Client: The target is a YabP family protein from Bacillota: MKRSQKEGLKSKFIEALDLPKDVVLDLPRVTVTGKIGVLIENHRGIIEYGPEKVSINTSIGLLVIRGEGLFIKYVLADEIFVEGKVRAVEFEE

The starting minibinder is: ESIYEAFKKAAKRVLKGKVKGLSAEELREKLLEIFEEVKKAFPGVSKKEQSSQAVKLAQEMAKESGMSSKDFFKPLNEALKEVYQ

Co-folded model of the target and the binder:
Amino acid sequence: MKRSQKEGLKSKFIEALDLPKDVVLDLPRVTVTGKIGVLIENHRGIIEYGPEKVSINTSIGLLVIRGEGLFIKYVLADEIFVEGKVRAVEFEE
Amino acid sequence: ESIYEAFKKAAKRVLKGKVKGLSAEELREKLLEIFEEVKKAFPGVSKKEQSSQAVKLAQEMAKESGMSSKDFFKPLNEALKEVYQ
Repeated sequence: MKRSQKEGLKSKFIEALDLPKDVVLDLPRVTVTGKIGVLIENHRGIIEYGPEKVSINTSIGLLVIRGEGLFIKYVLADEIFVEGKVRAVEFEE
Repeated sequence: ESIYEAFKKAAKRVLKGKVKGLSAEELREKLLEIFEEVKKAFPGVSKKEQSSQAVKLAQEMAKESGMSSKDFFKPLNEALKEVYQ
């Protein structure tokens, strides 16, 4: 109990300042909607794009979306939406 | 004409068939020119739809040029960010 609380102190400090953690830490926010779409916020750009694999750079590593018929439905400065038959979403180093 | 065809026309005119051999900065500047031209021509089309078609065009350009993904996508990401905020 106390060890898990100690490991979370930085996160709780950010929350105590009423700041969104993903904004302060530049963390990607990944939202998977069923098997049909993945929204990626706070991205660092497209690294690879194909129908079976889309790779997105982030502050904490490469985000890899695997599936079939994948395409980028849109790209904005702060978000990417990948649509298609999503099989997996992984962080790789 | 469709917005995708407009992207293709702009790319043909701006690049004059030359993608291989461009520096990252040159490619970024050419992509900016293409994307801005189409954005001005299609003011009623959303940023989301425009960015979708821009990336589709860029994927085809990368495929046809034989450039590595890393050499192509860095200037692409910079151009997308500047135009489709």

Consultant: Nothing here is measured; all structures and effects on binding are a model's predictions.

Client: Ser52Glu in the binder: good idea or bad idea for binding?

Consultant: Bad idea; predicted binding drops, so the starting design remains the reference, the best so far on which each step builds. Binder Ser52, on helix 3, hydrogen bonds to the backbone of target Ile72 and Lys73. The glutamate variant has no reliable bound structure. A longer, charged side chain probably fits poorly so close to that backbone.

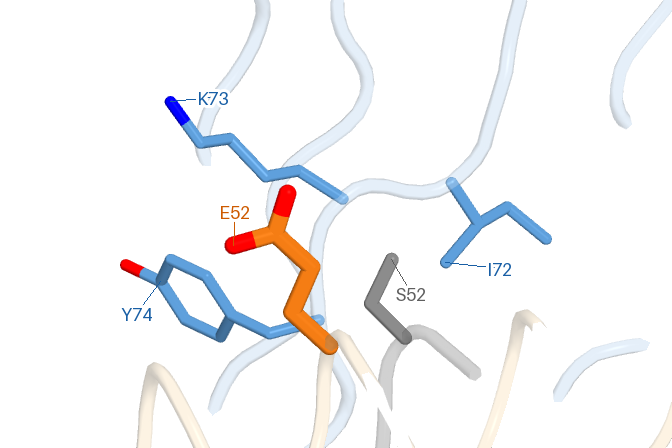
Ser52Glu beside target Ile72, Lys73 and Tyr74, with the old side chain gray, the new one orange and target residues blue. Dashes in these pictures mark polar contacts in a single prediction; a bond that most other predictions lack is treated as absent in the text.

Client: Evaluate how Lys48Trp affects this binder compared with the reference.

Consultant: It probably underperforms the reference by a wide margin, and is dropped. Binder Lys48, on helix 3, lies against target Tyr74 and Leu76. With tryptophan, the binder's placement becomes uncertain. Lysine's slender, flexible chain may settle against these strand residues in a way that a rigid double ring cannot.

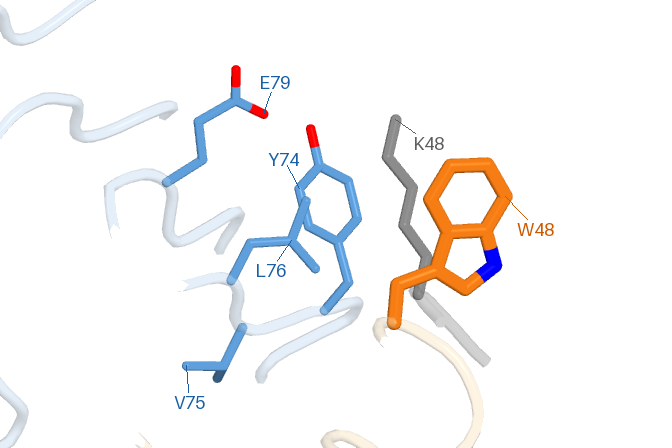
Lys48Trp with target Tyr74, Val75, Leu76 and Glu79.

Client: Does Lys48Gln/Leu80Tyr make this a weaker binder of the target?

Consultant: Yes, much weaker in the prediction, so neither is kept. In the reference, binder Lys48 meets target Tyr74 and Leu76, while Leu80 on binder helix 4 rests on target Val75. No dependable complex emerges for the variant. Losing the charge at 48 or crowding the contact at 80 could each be responsible.

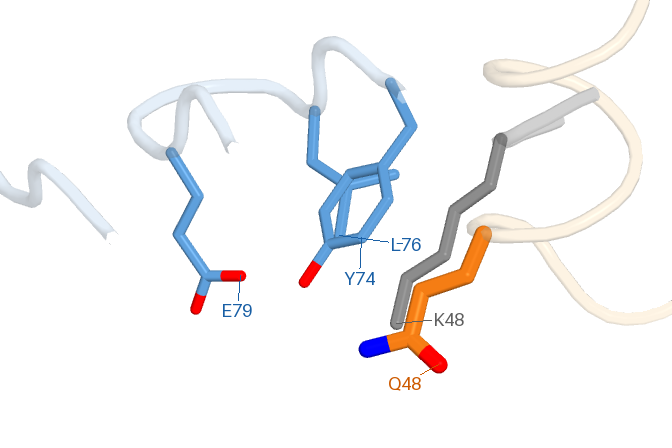
Lys48Gln with target Tyr74, Leu76 and Glu79.

Client: Lys48His/Ser69Ala/Tyr84Met: good idea or bad idea?

Consultant: Bad idea; computed binding falls and the reference stands. Besides changing Lys48, this alters two light contacts: binder Ser69 grazes target Ile47, and binder Tyr84, in the terminal loop, grazes target Val75, Leu76 and Ala77. The variant cannot be placed with confidence, and the three effects cannot be separated.

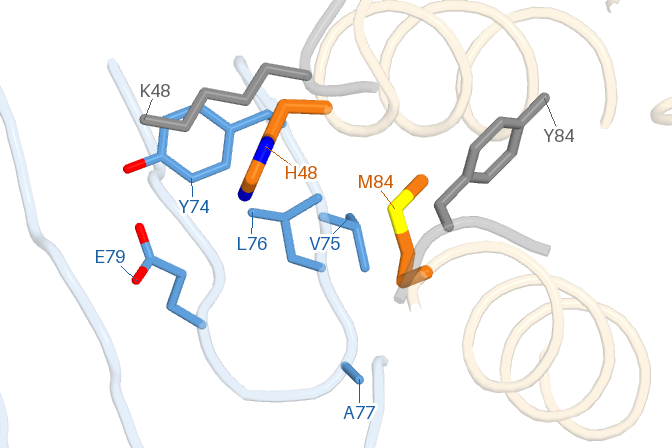
Lys48His/Tyr84Met laid onto the earlier design's pose, with target Tyr74 through Ala77 and Glu79.

Client: How does Val55Leu compare with the reference?

Consultant: It probably outperforms it by far, and becomes the new reference. Binder Val55, on helix 3, touches target Ile46 and Tyr49. Leucine keeps both and reaches target Ile72 as well, suggesting that its extra carbon fills this hydrophobic patch more completely.

Elsewhere, binder Tyr84 gains a backbone-to-backbone hydrogen bond with target Ala77. Binder Ser52 and Gln59 lose their bonds to the backbone of target Ile72 and Tyr49, respectively, a cost the gains apparently outweigh.

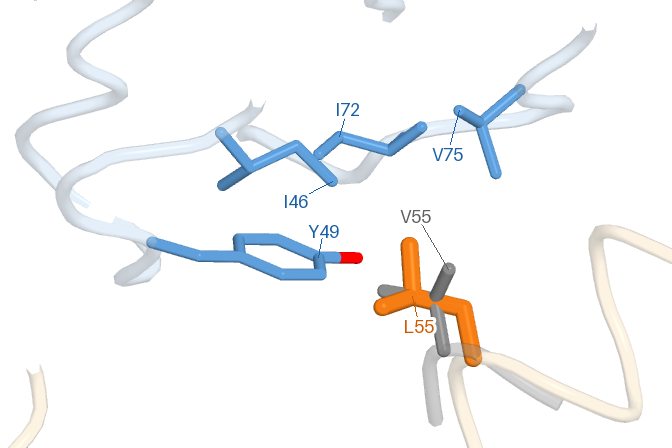
Val55Leu with target Ile46, Tyr49, Ile72 and Val75.

Client: Does Leu76Phe in the binder weaken binding?

Consultant: Yes, predicted binding is much weaker, and the reference stays. Neither side chain at this helix 4 position makes steady contact with the target. Binder Ser69 gains a hydrogen bond to the backbone of target Ile47, but binder Lys47 leaves target Leu76, and binder Tyr84 loses its bond to target Ala77. Among its present neighbours, the ring may shift how the binder sits.

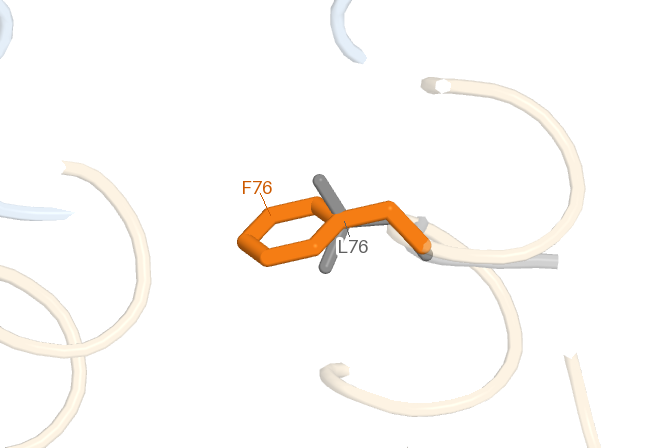
Leu76Phe in the binder, with no target residue near enough to draw.

Client: Is Leu80Ile a good idea or a bad one?

Consultant: Neither, really. Modelled binding holds about steady, so the reference is unchanged. Binder Leu80 touches target Val75, and isoleucine touches both Val75 and Leu76 of the target. The two side chains are equal in size and both hydrophobic, and the added contact brings no clear benefit here.

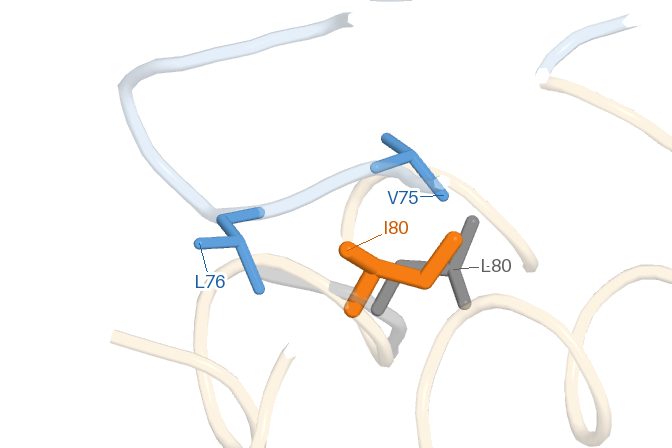
Leu80Ile with target Val75 and Leu76.

Client: Evaluate Ala24Leu/Leu76Phe/Leu80Ile against the reference.

Consultant: It probably outperforms the reference, and all three replacements carry forward alongside Leu55. Binder Phe76 now reaches target Val75, where leucine has no steady contact, and binder Ile80 spans target Val75 and Leu76. Binder Ser69 also gains a hydrogen bond to the backbone of target Ile47. Position 24, on binder helix 2, has no lasting target contact before or after.

Since Leu76Phe alone is harmful and Leu80Ile alone is neutral, context evidently matters. Ile80 or Leu24 may help seat the ring, but no single replacement can take the credit.

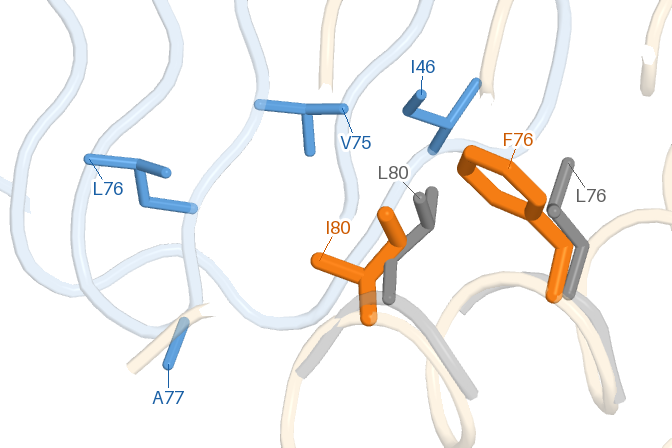
Leu76Phe/Leu80Ile with target Ile46, Val75, Leu76 and Ala77.

Client: Does Lys8Glu/Ala62Lys make it a weaker binder?

Consultant: No, a stronger one by prediction, and this becomes the reference. Binder positions 8, on helix 1, and 62, on helix 3, make no steady target contact in either version, and binder Ser69 loses its bond to target Ile47. The contacts do not explain the gain.

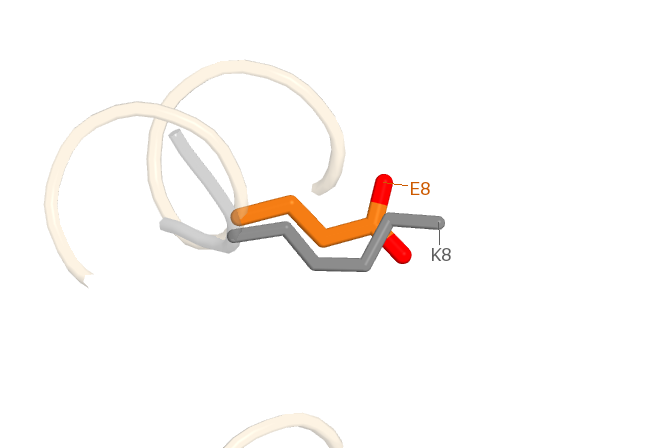
Lys8Glu, with no target residue close enough to show.

Client: Ser52Tyr/Asn77Gln/Tyr84Ile: good or bad for binding?

Consultant: Bad; predicted binding drops sharply, and the set is discarded. Three hydrogen bonds to the target backbone disappear: binder Ser52 to target Lys73, binder Asn77 to target Ile46, and binder Tyr84 to target Ala77. The new Tyr52 leans on target Phe71 and Lys73, Gln77 on helix 4 retains only target Gly45, and Ile84 has no steady partner.

Binder Lys47 and Ile80 also lose target Leu76, and binder Phe76 loses target Val75. The tyrosine's new packing seems a poor trade for all this.

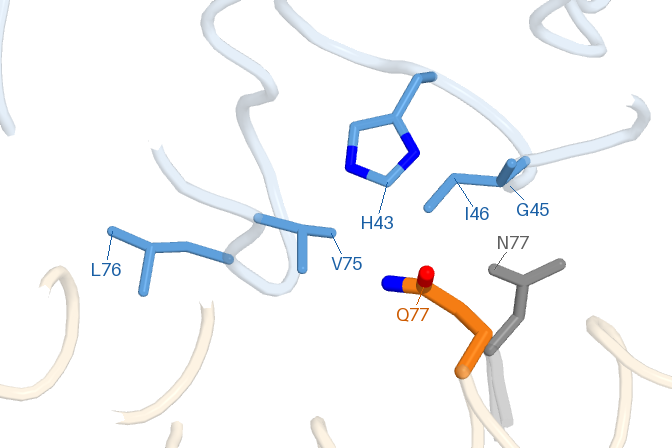
Asn77Gln with target His43, Gly45, Ile46, Val75 and Leu76.

Client: How does Leu55Ile/Ser69Asn/Ile80Leu measure up?

Consultant: It probably falls far short of the reference, which stays. In the current reference, binder Leu55 touches target Tyr49, Ile72 and Val75; isoleucine misses Val75. Binder position 69, on helix 4, still meets target Glu48, and position 80 keeps its partners.

Binder Lys48 gains a salt bridge to target Glu79, but binder Lys47, Phe76 and Gln85 lose target Leu76, Val75 and Ala77, respectively. Branching next to the backbone, as in valine, may suit position 55 less well, though this step does not isolate that.

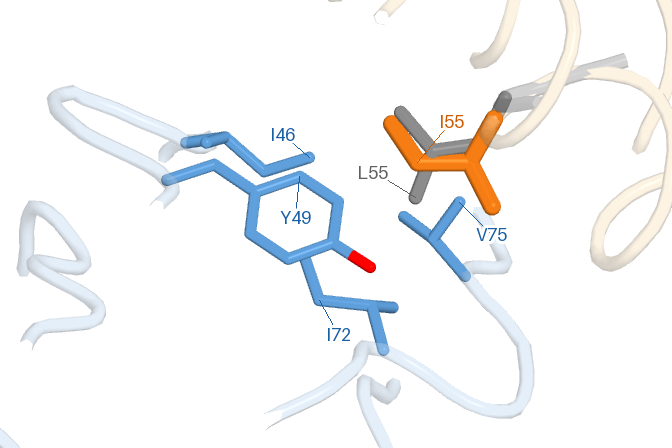
Leu55Ile with target Ile46, Tyr49, Ile72 and Val75.

Client: Is binding weaker with Lys48Arg/Ser69Lys/Gln85Met?

Consultant: Yes, it is expected to be weaker, so these are not adopted. Two salt bridges form, binder Arg48 with target Glu79 and binder Lys69 with target Glu48. However, Arg48 keeps target Tyr74 while losing Leu76, and Met85 at the binder's end only brushes target Ala77, where glutamine sits snugly. Salt bridges compete with water and may not repay the lost packing.

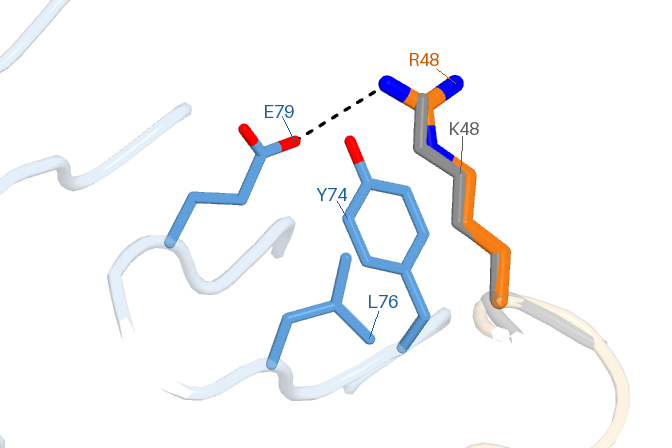
Lys48Arg with target Tyr74, Leu76 and Glu79.

Client: Phe76Arg: good idea or bad idea?

Consultant: Bad idea; modelled binding falls steeply, and Phe76 stays. In the reference its ring lies against target Ile46 and Val75, whereas the arginine variant has no trustworthy binding arrangement. Putting a charge between those hydrophobic side chains is probably costly.

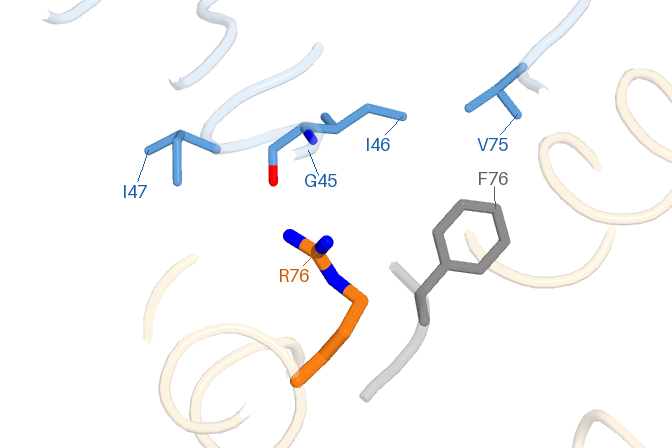
Phe76Arg laid onto the earlier design's pose, with target Gly45, Ile46, Ile47 and Val75.

Client: Evaluate Ser51Tyr/Gln59Ile/Gln85Arg against the reference.

Consultant: It probably underperforms badly, and is set aside. Binder Ser51, on helix 3, sits against target Val75 and hydrogen bonds to its backbone. Binder Gln59 touches target Tyr49, and binder Gln85 touches target Ala77. The variant's contacts are too uncertain to describe. Tyrosine may be too large for serine's place, but the other replacements could contribute.

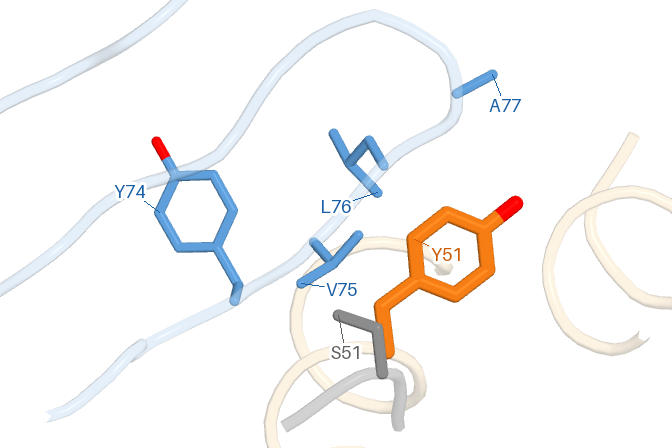
Ser51Tyr with target Tyr74, Val75, Leu76 and Ala77.

Client: Does Lys47Met/Phe73Ile/Gln85Glu weaken the binder?

Consultant: Yes, predicted binding is far weaker, and none carries forward. Binder Phe73, on helix 4, covers target Ile46 and Tyr49, while binder Lys47 and Gln85 meet target Leu76 and Ala77, respectively. The variant finds no convincing position on the target. Losing the broad aromatic surface is one plausible cause among the three.

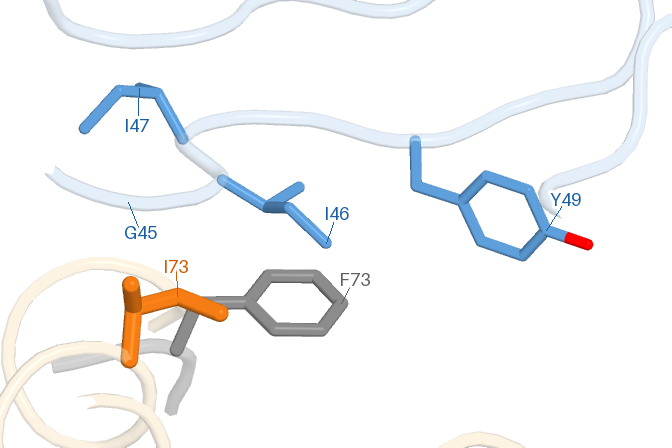
Phe73Ile with target Gly45, Ile46, Ile47 and Tyr49.

Client: Would Phe76Trp/Asn77His/Ile80Leu be a good idea or a bad one?

Consultant: A bad one; computed binding drops greatly, leaving the reference in place. All three lie on binder helix 4, where Phe76 and Ile80 together cover target Ile46, Val75 and Leu76. Binder Asn77 tucks against target Gly45 and bonds to the backbone of Ile46. Without a reliable structure for the variant, crowding by the bulkier residues at 76 and 77 is only a guess.

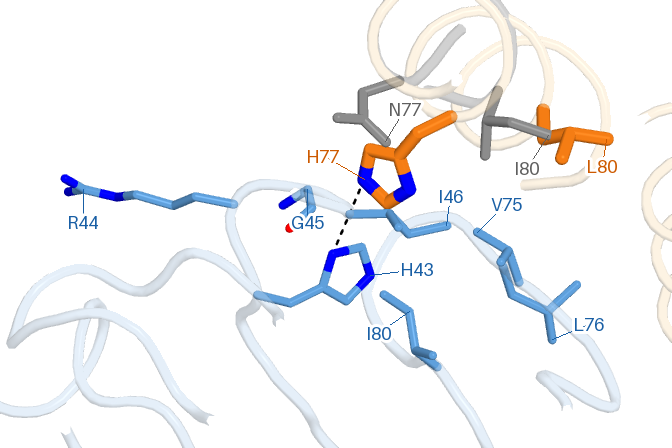
Asn77His/Ile80Leu with target residues including Gly45, Ile46, Val75 and Leu76.

Client: How does Lys47Ala/Leu55Ala/Phe73Arg compare?

Consultant: It probably trails the reference by a long way, and is not kept. The alanines trim away side chains that reach target Leu76 from binder position 47, and target Tyr49, Ile72 and Val75 from position 55. Arginine replaces the ring facing target Ile46 and Tyr49. How this variant would dock is unclear, but it likely lacks much of the hydrophobic contact.

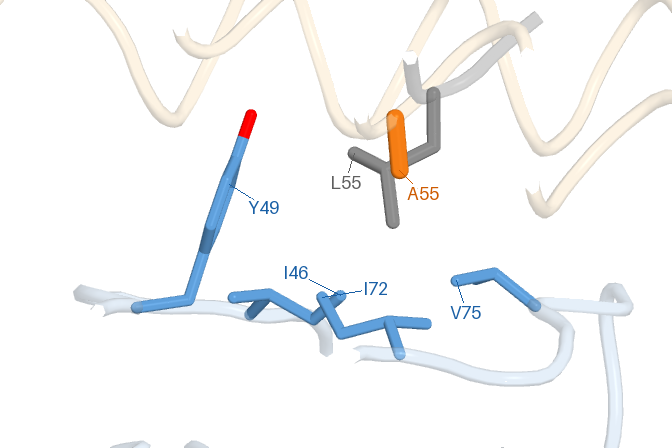
Leu55Ala with target Ile46, Tyr49, Ile72 and Val75.

Client: Does Leu55Tyr/Ile80Leu/Tyr84Ile make it a weaker binder?

Consultant: Yes, much weaker as modelled, so the reference holds. Binder Tyr55 keeps leucine's partners and adds target Ile46. Binder Ser52 regains its bond to target Ile72, and binder Phe73 picks up target Ile47 and Glu48.

Yet binder Leu80 has no steady contact, and binder Ile84 merely skims target Val75, without the backbone bond to Ala77. Binder Lys47, Phe76 and Asn77 lose target Leu76, Val75 and Gly45, respectively. The larger residue at 55 may tilt the binder, although the other replacements could also explain the losses.

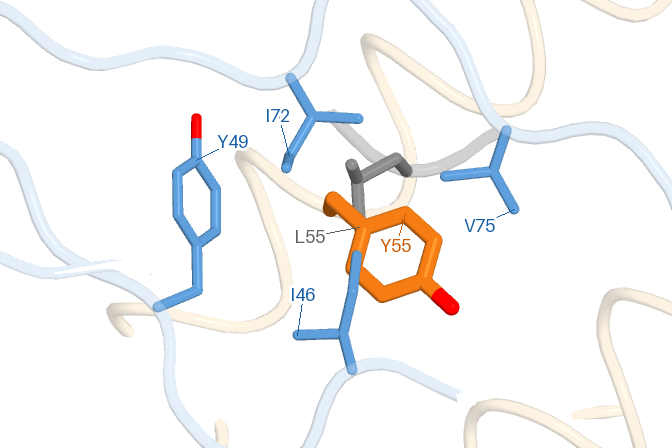
Leu55Tyr with target Ile46, Tyr49, Ile72 and Val75.

Client: Which design is best overall?

Consultant: The one carrying Lys8Glu/Ala24Leu/Val55Leu/Ala62Lys/Leu76Phe/Leu80Ile. It is predicted to bind far better than the start, with a confidently modelled interface. Its sequence is: ESIYEAFEKAAKRVLKGKVKGLSLEELREKLLEIFEEVKKAFPGVSKKEQSSQALKLAQEMKKESGMSSKDFFKPFNEAIKEVYQ

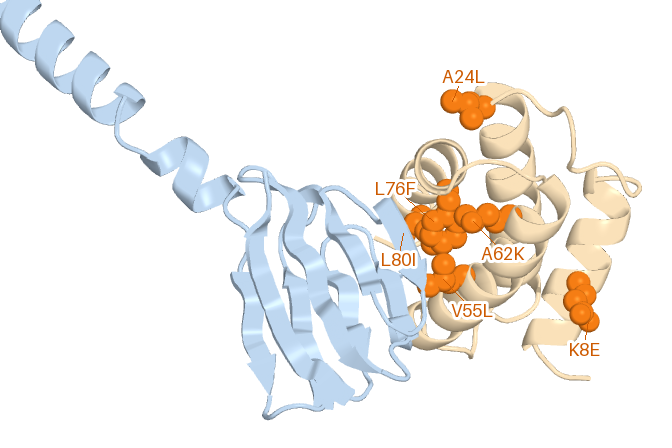
The whole final complex, with the target pale blue, the binder pale orange and side chains that differ from the start as orange spheres.

Client: What does this target want from a binder?

Consultant: The predictions favor closely fitted hydrophobic side chains on binder helices 3 and 4, covering target Ile46, Tyr49, Ile72, Val75 and Leu76. Leucine at binder position 55 has the clearest support. Phe73, Phe76 and Ile80 complete that surface, though Phe76 is favored only in the company of Leu24 and Ile80. Binder Lys47 and Lys48 add flexible chains that lie against target Leu76 and, for Lys48, Tyr74.

They also favor small polar residues where the binder meets the target backbone: Ser51, Ser52 and Asn77 bond to target Val75, Lys73 and Ile46, respectively. The backbone of binder Tyr84 holds target Ala77. Of these four, only Ser52 is changed on its own, so the case for the others is less direct.

They disfavor enlarging those small residues, putting charge into the hydrophobic patch, placing a bulky ring at binder position 48, and trading packing for salt bridges. A new contact is best judged alongside whatever the rest of the interface gives up.